Side-chain swaps in a minibinder against cytidine deaminase

The target is cytidine deaminase, a zinc enzyme that converts cytidine to uridine. The site addressed by this 90-residue minibinder is a mix of loops and helices, with aromatic side chains, charged groups and exposed backbone.

Target sequence: MDYKNLVSKAFEGRKNAYAPYSNFKVGAAVLAEDGKVYTGCNIENASYGATNCAERTAIFKAISEGNRAIKAIAIVGVENDYTYPCGVCRQVIAEFASKDAEIILGKGESEYIVKTLDELLPGAFTKEDLNK

Starting binder: GPAERDAAEKEADRRLVEWQREAYEIRKDPGVSKAEKRRAARAYRRKFAALRREMIAFYRREGVPYGVYPYQHMMQSIDGLLRQVLRPLQ

The two are predicted to dock like this:
Amino acid sequence: MDYKNLVSKAFEGRKNAYAPYSNFKVGAAVLAEDGKVYTGCNIENASYGATNCAERTAIFKAISEGNRAIKAIAIVGVENDYTYPCGVCRQVIAEFASKDAEIILGKGESEYIVKTLDELLPGAFTKEDLNK
Amino acid sequence: GPAERDAAEKEADRRLVEWQREAYEIRKDPGVSKAEKRRAARAYRRKFAALRREMIAFYRREGVPYGVYPYQHMMQSIDGLLRQVLRPLQ
């Protein structure tokens, strides 16, 4: 896995963030099962509740192109810290994450850490729990 | 300040992940009755509500505006993870 490249793609996506209310821009890059990279950014809404996170933007783009699984997702926010997905986005990642999917948190363009889904959402309730 | 906010947010996230892990252990234990799961769900509602109030008070003291990052992100984490915890206990 080329983690630096995926982080770089997440920063590319971040450039288009629409965050006039927080001024906090987030980017995401999803490596989907088709081998393509789908980028996303946060898209805020005046209601706040209709705000869409960068992770969901990237994931839903990949899914709308026919994918049903993601292999990895990179997430970037502020340059001097790691930006963790919120609880809602952890659930969306869990829905589509392949076995052993990697979650890469970038800090500027030079540093990253790699997390597993279980570290962020232990024992996630997923579609597999509904297969009965 | 920034360091105090980082520490508080990391601790809140640690507690949320811990509660998610605990609920998973309850879910997968065949010895836990439906009534016990319902009691656990009520207890988690209280724990999440308490953390939510604590973080709201914290952000107000820190002067962080409601409805934007990091305030909104934390509220979404608390509310979102509560749904993950409760779904299998009901």

All structures and binding effects described here are computed predictions, and none is an experimental measurement.

At the start, binder helix 1 lies along the target loop around Pro122 and Gly123. Binder helix 3 follows the target from Tyr84 to Gln91, and the loop leading into that helix sits by target Tyr21 and Ser22. Every swap is in the binder, and each variant is compared with the parent sequence, meaning the best design up to that point.

V68N with P88L gives a far better predicted binder. Binder Val68 rests against target Tyr21 and Ser22, which the more polar Asn68 only grazes. In helix 3, Leu88 keeps proline's contact with target Phe125 and may suit a helix better. Binder Arg27 also gains a salt bridge to target Asp129, while binder Arg21 loses its bridge to target Asp118. Neither swap can be credited alone, and both enter the parent sequence.

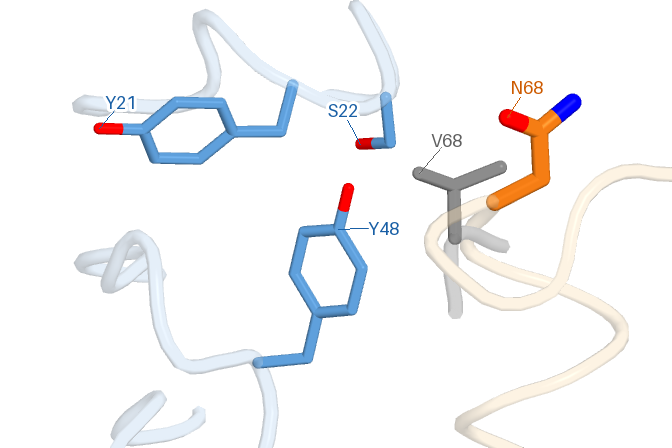
V68N beside target Tyr21, Ser22 and Tyr48, with the old side chain gray, the new one orange and target residues blue. In every panel, a dashed line is a polar contact in that particular model; the description keeps to bonds found in a majority of the models.

Y24K with Q72Y makes a far poorer predicted binder. In helix 1, Lys24 keeps tyrosine's contact with target Gly123, touches Pro122 and forms a salt bridge with Asp118. In helix 3, Gln72 only brushes target Tyr48, whereas Tyr72 lies against target Thr51 and hydrogen bonds to its backbone. These apparent gains do not explain the result.

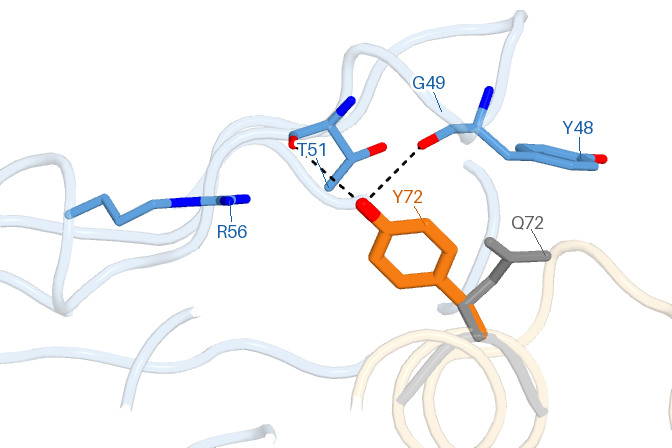
Q72Y with target Tyr48, Gly49, Thr51 and Arg56.

The H73Q variant is a poorer predicted binder. His73, in binder helix 3, hydrogen bonds to the backbone of target Tyr84 and Cys86. Glutamine still touches Cys86 but makes neither bond, which suggests that the rigid imidazole ring places its polar atoms in a way a flexible amide does not.

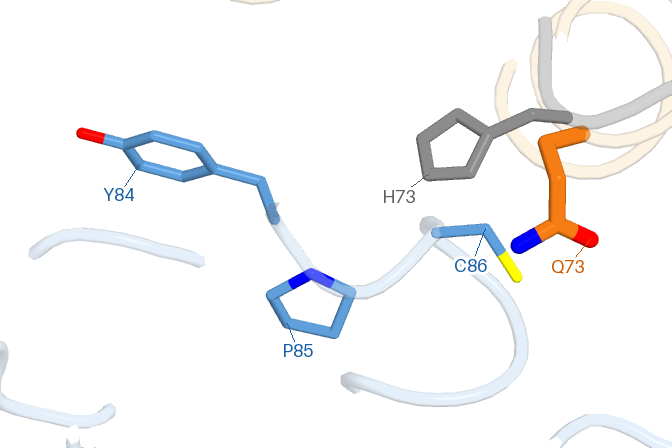
H73Q with target Tyr84, Pro85 and Cys86.

Combining Y69V and L88S yields a far poorer predicted binder. In the parent sequence, binder Tyr69 sits against target Phe24 and Val26, and binder Leu88 against target Phe125. The variant cannot be placed reliably on the target, so its contacts are unknown. Removing nonpolar surface from both ends of helix 3 is a plausible cause.

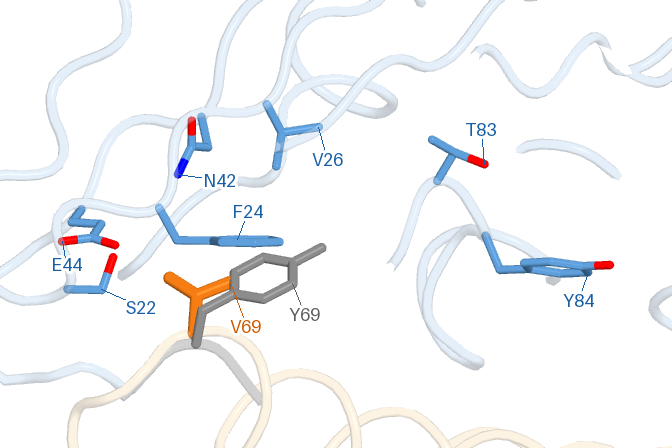
Y69V among target residues including Phe24, Val26, Asn42 and Glu44.

With D13E and G67S, the design is a far poorer predicted binder. Glu13 in helix 1 preserves aspartate's salt bridge to target Arg90, and Ser67 in the binder loop, like glycine, hardly reaches the target. Binder Arg27 loses its packing against target Asp129, but the contacts offer little to explain so large a drop.

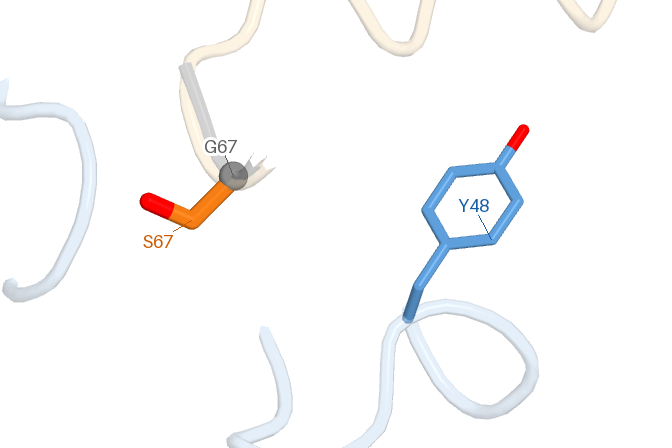
G67S beside target Tyr48.

D6R and Q20S, both in helix 1, produce a better predicted binder. Binder Asp6 sits near the like-charged target Asp81, whereas Arg6 forms a salt bridge with target Glu79. Binder Arg5 and Lys10 also gain bridges, to target Glu79 and Asp81 respectively. Ser20 still touches target Pro122 but gives up glutamine's hydrogen bond there and its contact with target Leu121. Better charge matching is a likely reason, though the swaps are not separated. Both are carried forward.

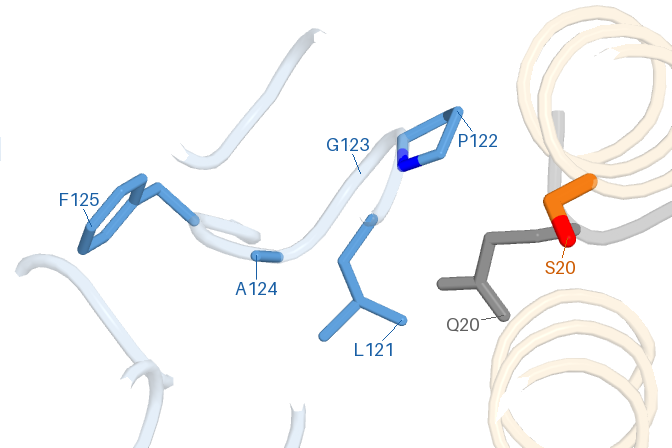
Q20S along the target loop from Leu121 to Phe125.

L88W on its own is a far poorer predicted binder. Binder Leu88 now rests on target Gly123. Tryptophan keeps that contact, reaches target Asp129 and hydrogen bonds to the backbone of target Pro122, while binder Gln84 loses its own bond to that backbone. The bulky ring may be disturbing its neighbour's fit.

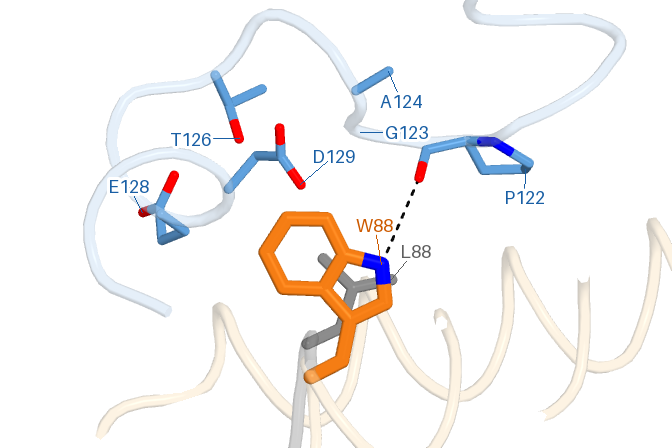
L88W with target residues including Pro122, Gly123 and Asp129.

Pairing R6N with Q84M gives a far poorer predicted binder. Asn6 trades arginine's salt bridge to target Glu79 for a hydrogen bond to target Asp81. Met84 in helix 3 touches target Gln91 and Leu121 but cannot reproduce glutamine's hydrogen bonds to the backbone of target Pro122 and Gly123. Either polar loss could matter.

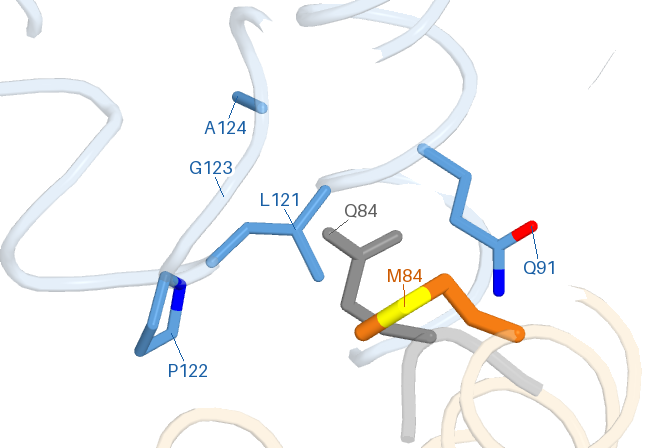
Q84M with target Gln91 and Leu121 through Ala124.

H73R is a far poorer predicted binder. Arginine retains histidine's bond to the backbone of target Tyr84 and adds a salt bridge to target Glu55, yet it touches target Cys86 without bonding to it. Glutamine also loses that bond, so precise backbone pairing seems to be worth more here than an added charge pair.

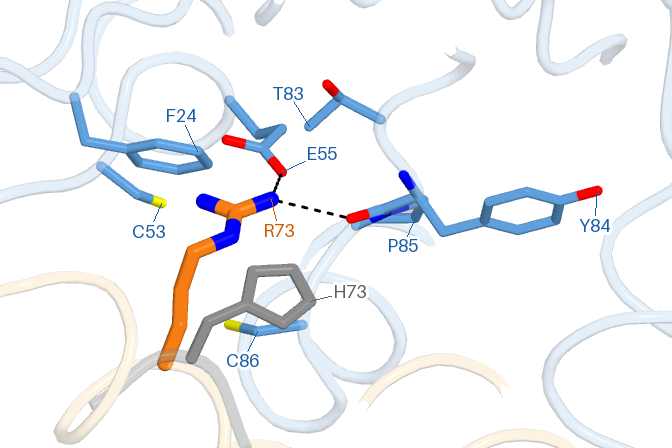
H73R with target residues including Glu55, Tyr84 and Cys86.

The swap V17R leaves a far poorer predicted binder. Val17 in binder helix 1 provides a small nonpolar surface for the ring of target Pro122. Arginine abandons that contact and brings a positive charge close to target Arg90, so lost packing and repulsion probably both contribute.

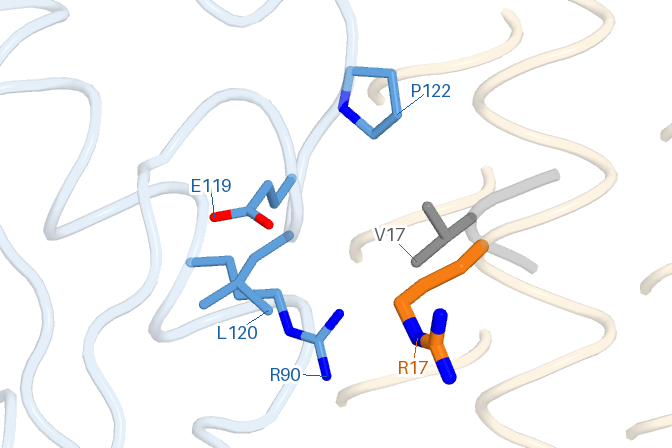
V17R with target Arg90, Glu119, Leu120 and Pro122.

R27K plus Y69R makes a poorer predicted binder. Binder Arg27 pairs with target Glu128 in the parent sequence, while the shorter Lys27 finds no lasting partner. Binder Arg69 still lies against target Phe24 and Val26, though a charged, flexible chain may suit that nonpolar patch less than a ring does. The cost could come from either swap.

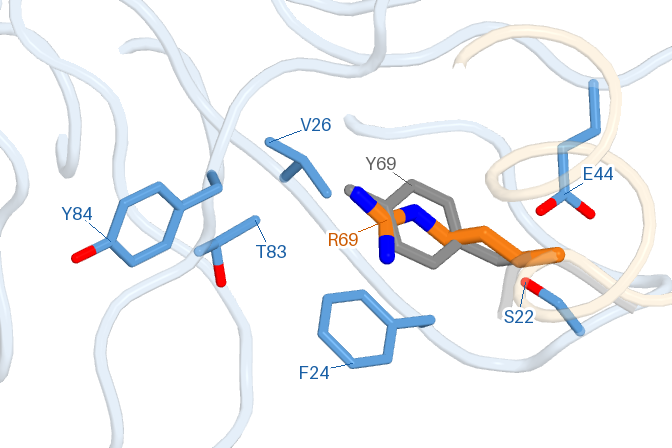
Y69R with target residues including Phe24, Val26 and Glu44.

The variant with Y24G and H73S is a far poorer predicted binder. It removes the binder ring that covers target Pro122 and Gly123, along with the histidine that bonds to target Tyr84 and Cys86. No dependable bound arrangement emerges, perhaps because helices 1 and 3 lose support together. Glycine may also destabilize helix 1.

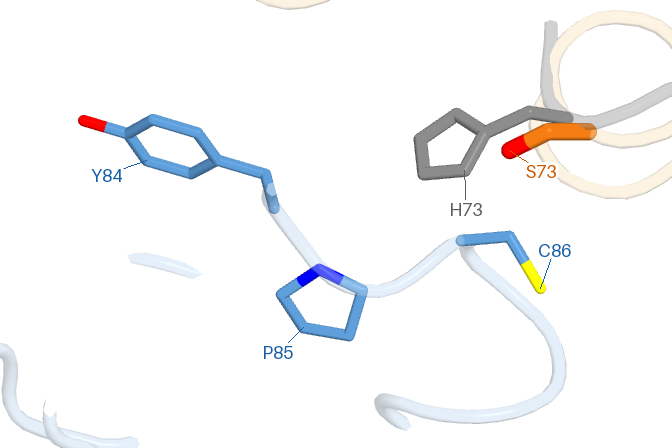
H73S beside target Tyr84, Pro85 and Cys86.

G80Y results in a far poorer predicted binder. Gly80 in binder helix 3 uses its backbone to hydrogen bond with target Gln91. Tyrosine also bonds to Gln91 and adds contact with target Gly87 and Val88, but binder Gln76 loses its hold on target Cys86 and Val88, including a backbone hydrogen bond. The ring probably props the helix away from a surface that glycine lets it approach.

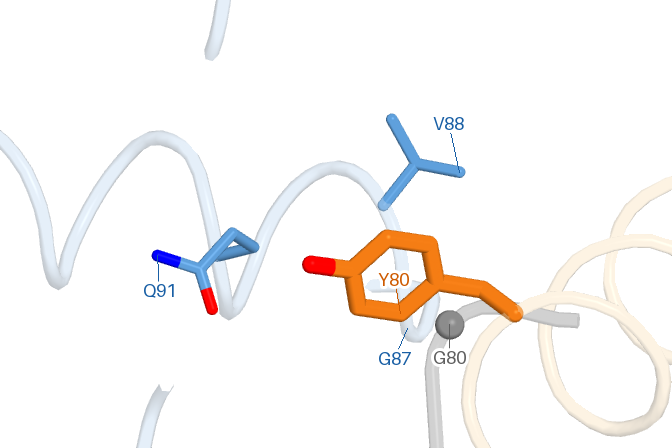
G80Y with target Gly87, Val88 and Gln91.

Together, Y24T and Y66I give a far poorer predicted binder. Thr24 keeps contact with target Gly123 but replaces tyrosine's packing against target Pro122 with a hydrogen bond to its backbone. In the binder loop, Tyr66 leans on target Tyr48, while Ile66 has no consistent contact. Lost aromatic surface at either position could be responsible.

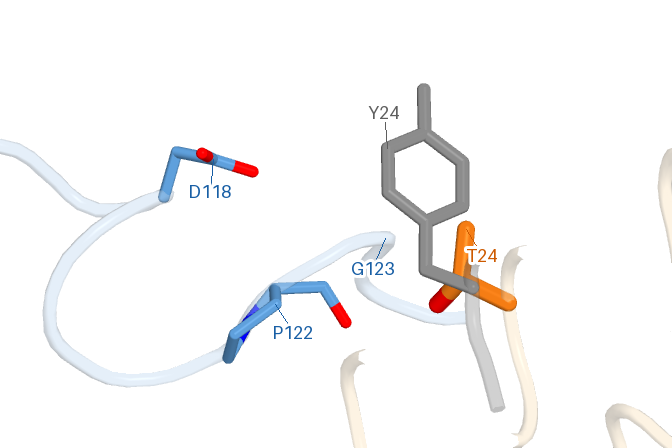
Y24T with target Asp118, Pro122 and Gly123.

Y24L with Q84F is a far poorer predicted binder. Leu24 touches target Pro122 and Gly123, as tyrosine does. Phe84 spreads over target Gln91, Leu121 through Ala124, and Leu130, but lacks glutamine's hydrogen bonds to the loop backbone. Binder Gln76 also lets go of target Val88. The Met84 variant shows the same losses, hinting that nonpolar bulk is no substitute for glutamine, although both variants carry a second swap.

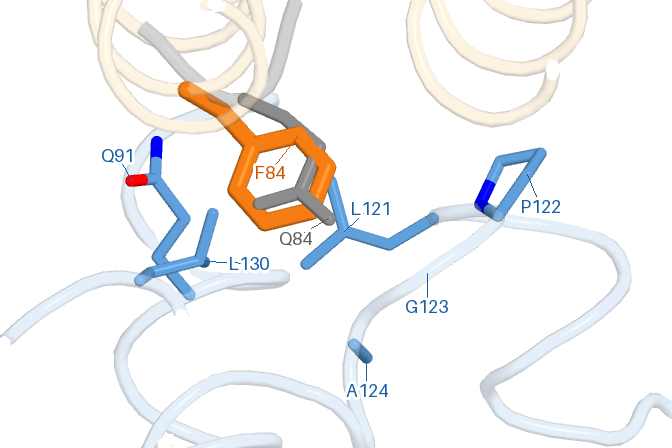
Q84F with target Gln91, Leu121 through Ala124, and Leu130.

R5K and N68V make a poorer predicted binder. Lys5 in helix 1 loses arginine's salt bridge to target Glu79. Binder Asn68 now touches target Ser22, and the restored valine additionally reaches target Tyr21, Glu44 and Tyr48. However, binder Tyr66 and Pro70 come away from target Tyr48 and Phe24 respectively. Valine may gain its contacts at its neighbours' expense, though R5K could share the blame.

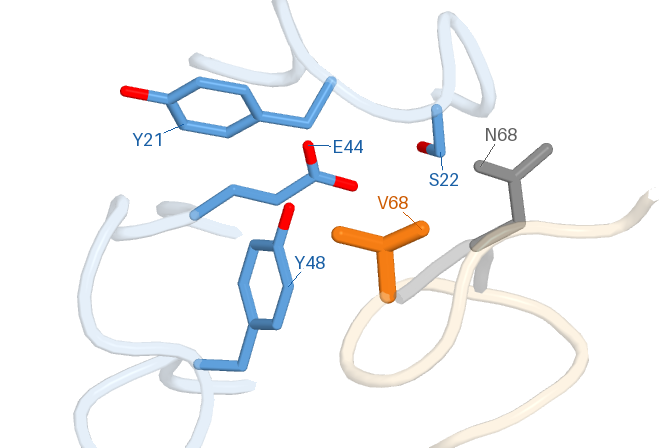
N68V with target Tyr21, Ser22, Glu44 and Tyr48.

G67I is a better predicted binder. Gly67 in the binder loop only skims target Tyr48, whereas isoleucine settles against target Tyr21 and Ala46. Binder Tyr69 gains contact with target Asn42 and Glu44, bonding to the latter through its own backbone. Isoleucine appears to fill a nonpolar space that glycine and serine leave open. The gain comes despite binder Arg5 and Arg6 losing their bridges to target Glu79, so those pairs look dispensable. The swap joins the parent sequence.

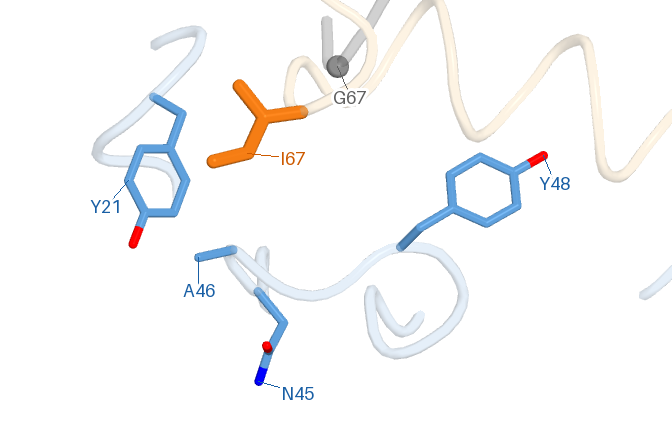
G67I with target Tyr21, Asn45, Ala46 and Tyr48.

M75L and S77L, both in helix 3, yield a far poorer predicted binder. Met75 has only marginal contact with target Tyr48, and Leu75 has none that persists. Ser77 hydrogen bonds to the backbone of target Gly87, while Leu77 merely grazes that stretch. Binder Tyr69 also loses its bond to target Glu44. Replacing the small hydroxyl side chain seems the likelier cause, but it is not tested alone.

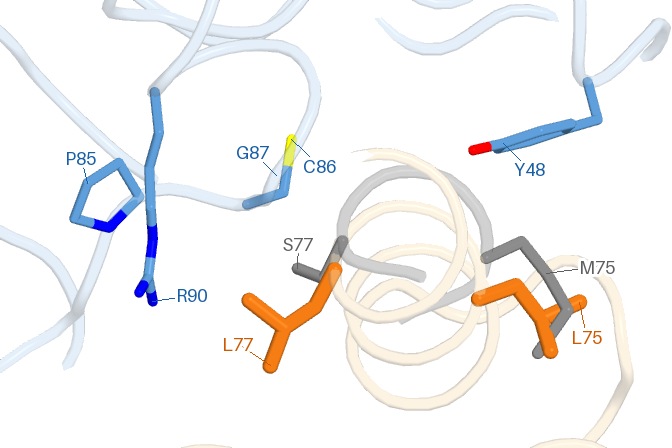
S77L and M75L with target Tyr48, Pro85, Cys86, Gly87 and Arg90.

With S20F and H73I, the variant is a far poorer predicted binder. Binder Ser20 touches target Pro122, whereas Phe20 lies on target Gly123 and Ala124. Binder Arg21 and Tyr24 lose their links to target Asp118 and Pro122 respectively. Ile73 stays against target Cys86 but cannot make histidine's hydrogen bonds. Crowding along helix 1 and the missing bonds may both contribute.

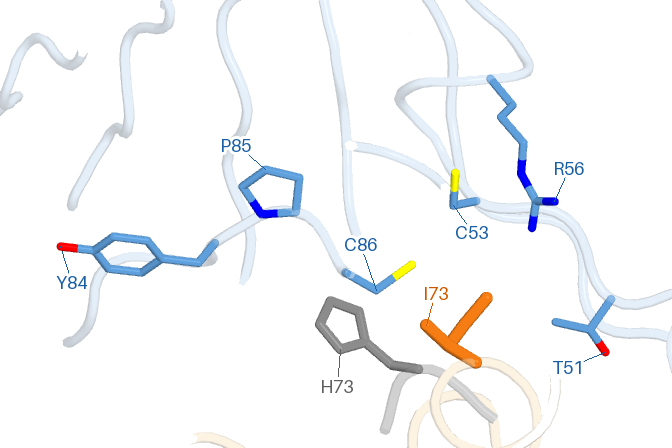
H73I with target residues including Tyr84, Pro85 and Cys86.

The best design overall carries D6R, Q20S, G67I, V68N and P88L, and it is a far better predicted binder than the start.

Final binder: GPAERRAAEKEADRRLVEWSREAYEIRKDPGVSKAEKRRAARAYRRKFAALRREMIAFYRREGVPYINYPYQHMMQSIDGLLRQVLRLLQ

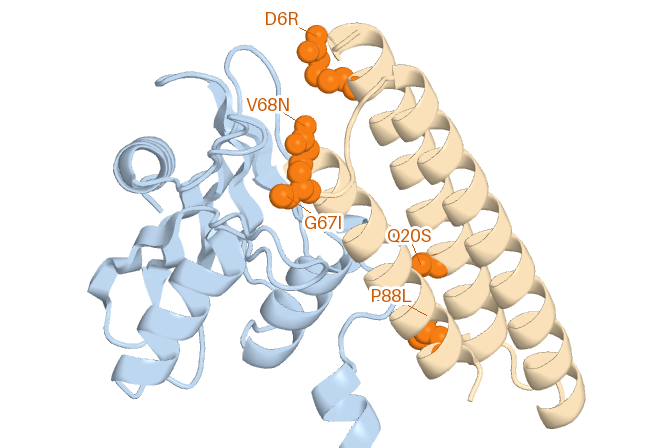
The final complex, with the target pale blue, the binder pale orange and side chains that differ from the start as orange spheres.

Against this target, the predictions favor a helix 3 that fits closely and hydrogen bonds to exposed backbone. Binder His73 pairs with target Tyr84 and Cys86, binder Gln76 with target Val88, binder Ser77 with target Gly87, and binder Gln84 with target Pro122 and Gly123. Single swaps support histidine at binder position 73 and glycine at 80, while the case for Ser77 and Gln84 rests on paired swaps.

Around that core, the models favor nonpolar cover: binder Val17 and Tyr24 over target Pro122, binder Ile67 against target Tyr21 and Ala46, binder Tyr66 on target Tyr48, and binder Tyr69 across target Phe24 and Val26. Of these, only positions 17 and 67 are tested alone. Binder Asn68 and Leu88 are favored as a pair, although Leu88 has no steady target contact in the final model. Charges are complementary in the best design, with binder Arg6 and Lys10 facing target Asp81, and binder Asp13, Arg21 and Arg27 meeting target Arg90, Asp118 and Asp129 respectively.

The predictions disfavor large rings at binder positions 80 and 88, positive charge at 17, and nonpolar replacements for side chains that bond to the target backbone. They favor added bulk where it appears to fill open space, as at binder position 67, and leaves the neighbouring hydrogen bonds intact.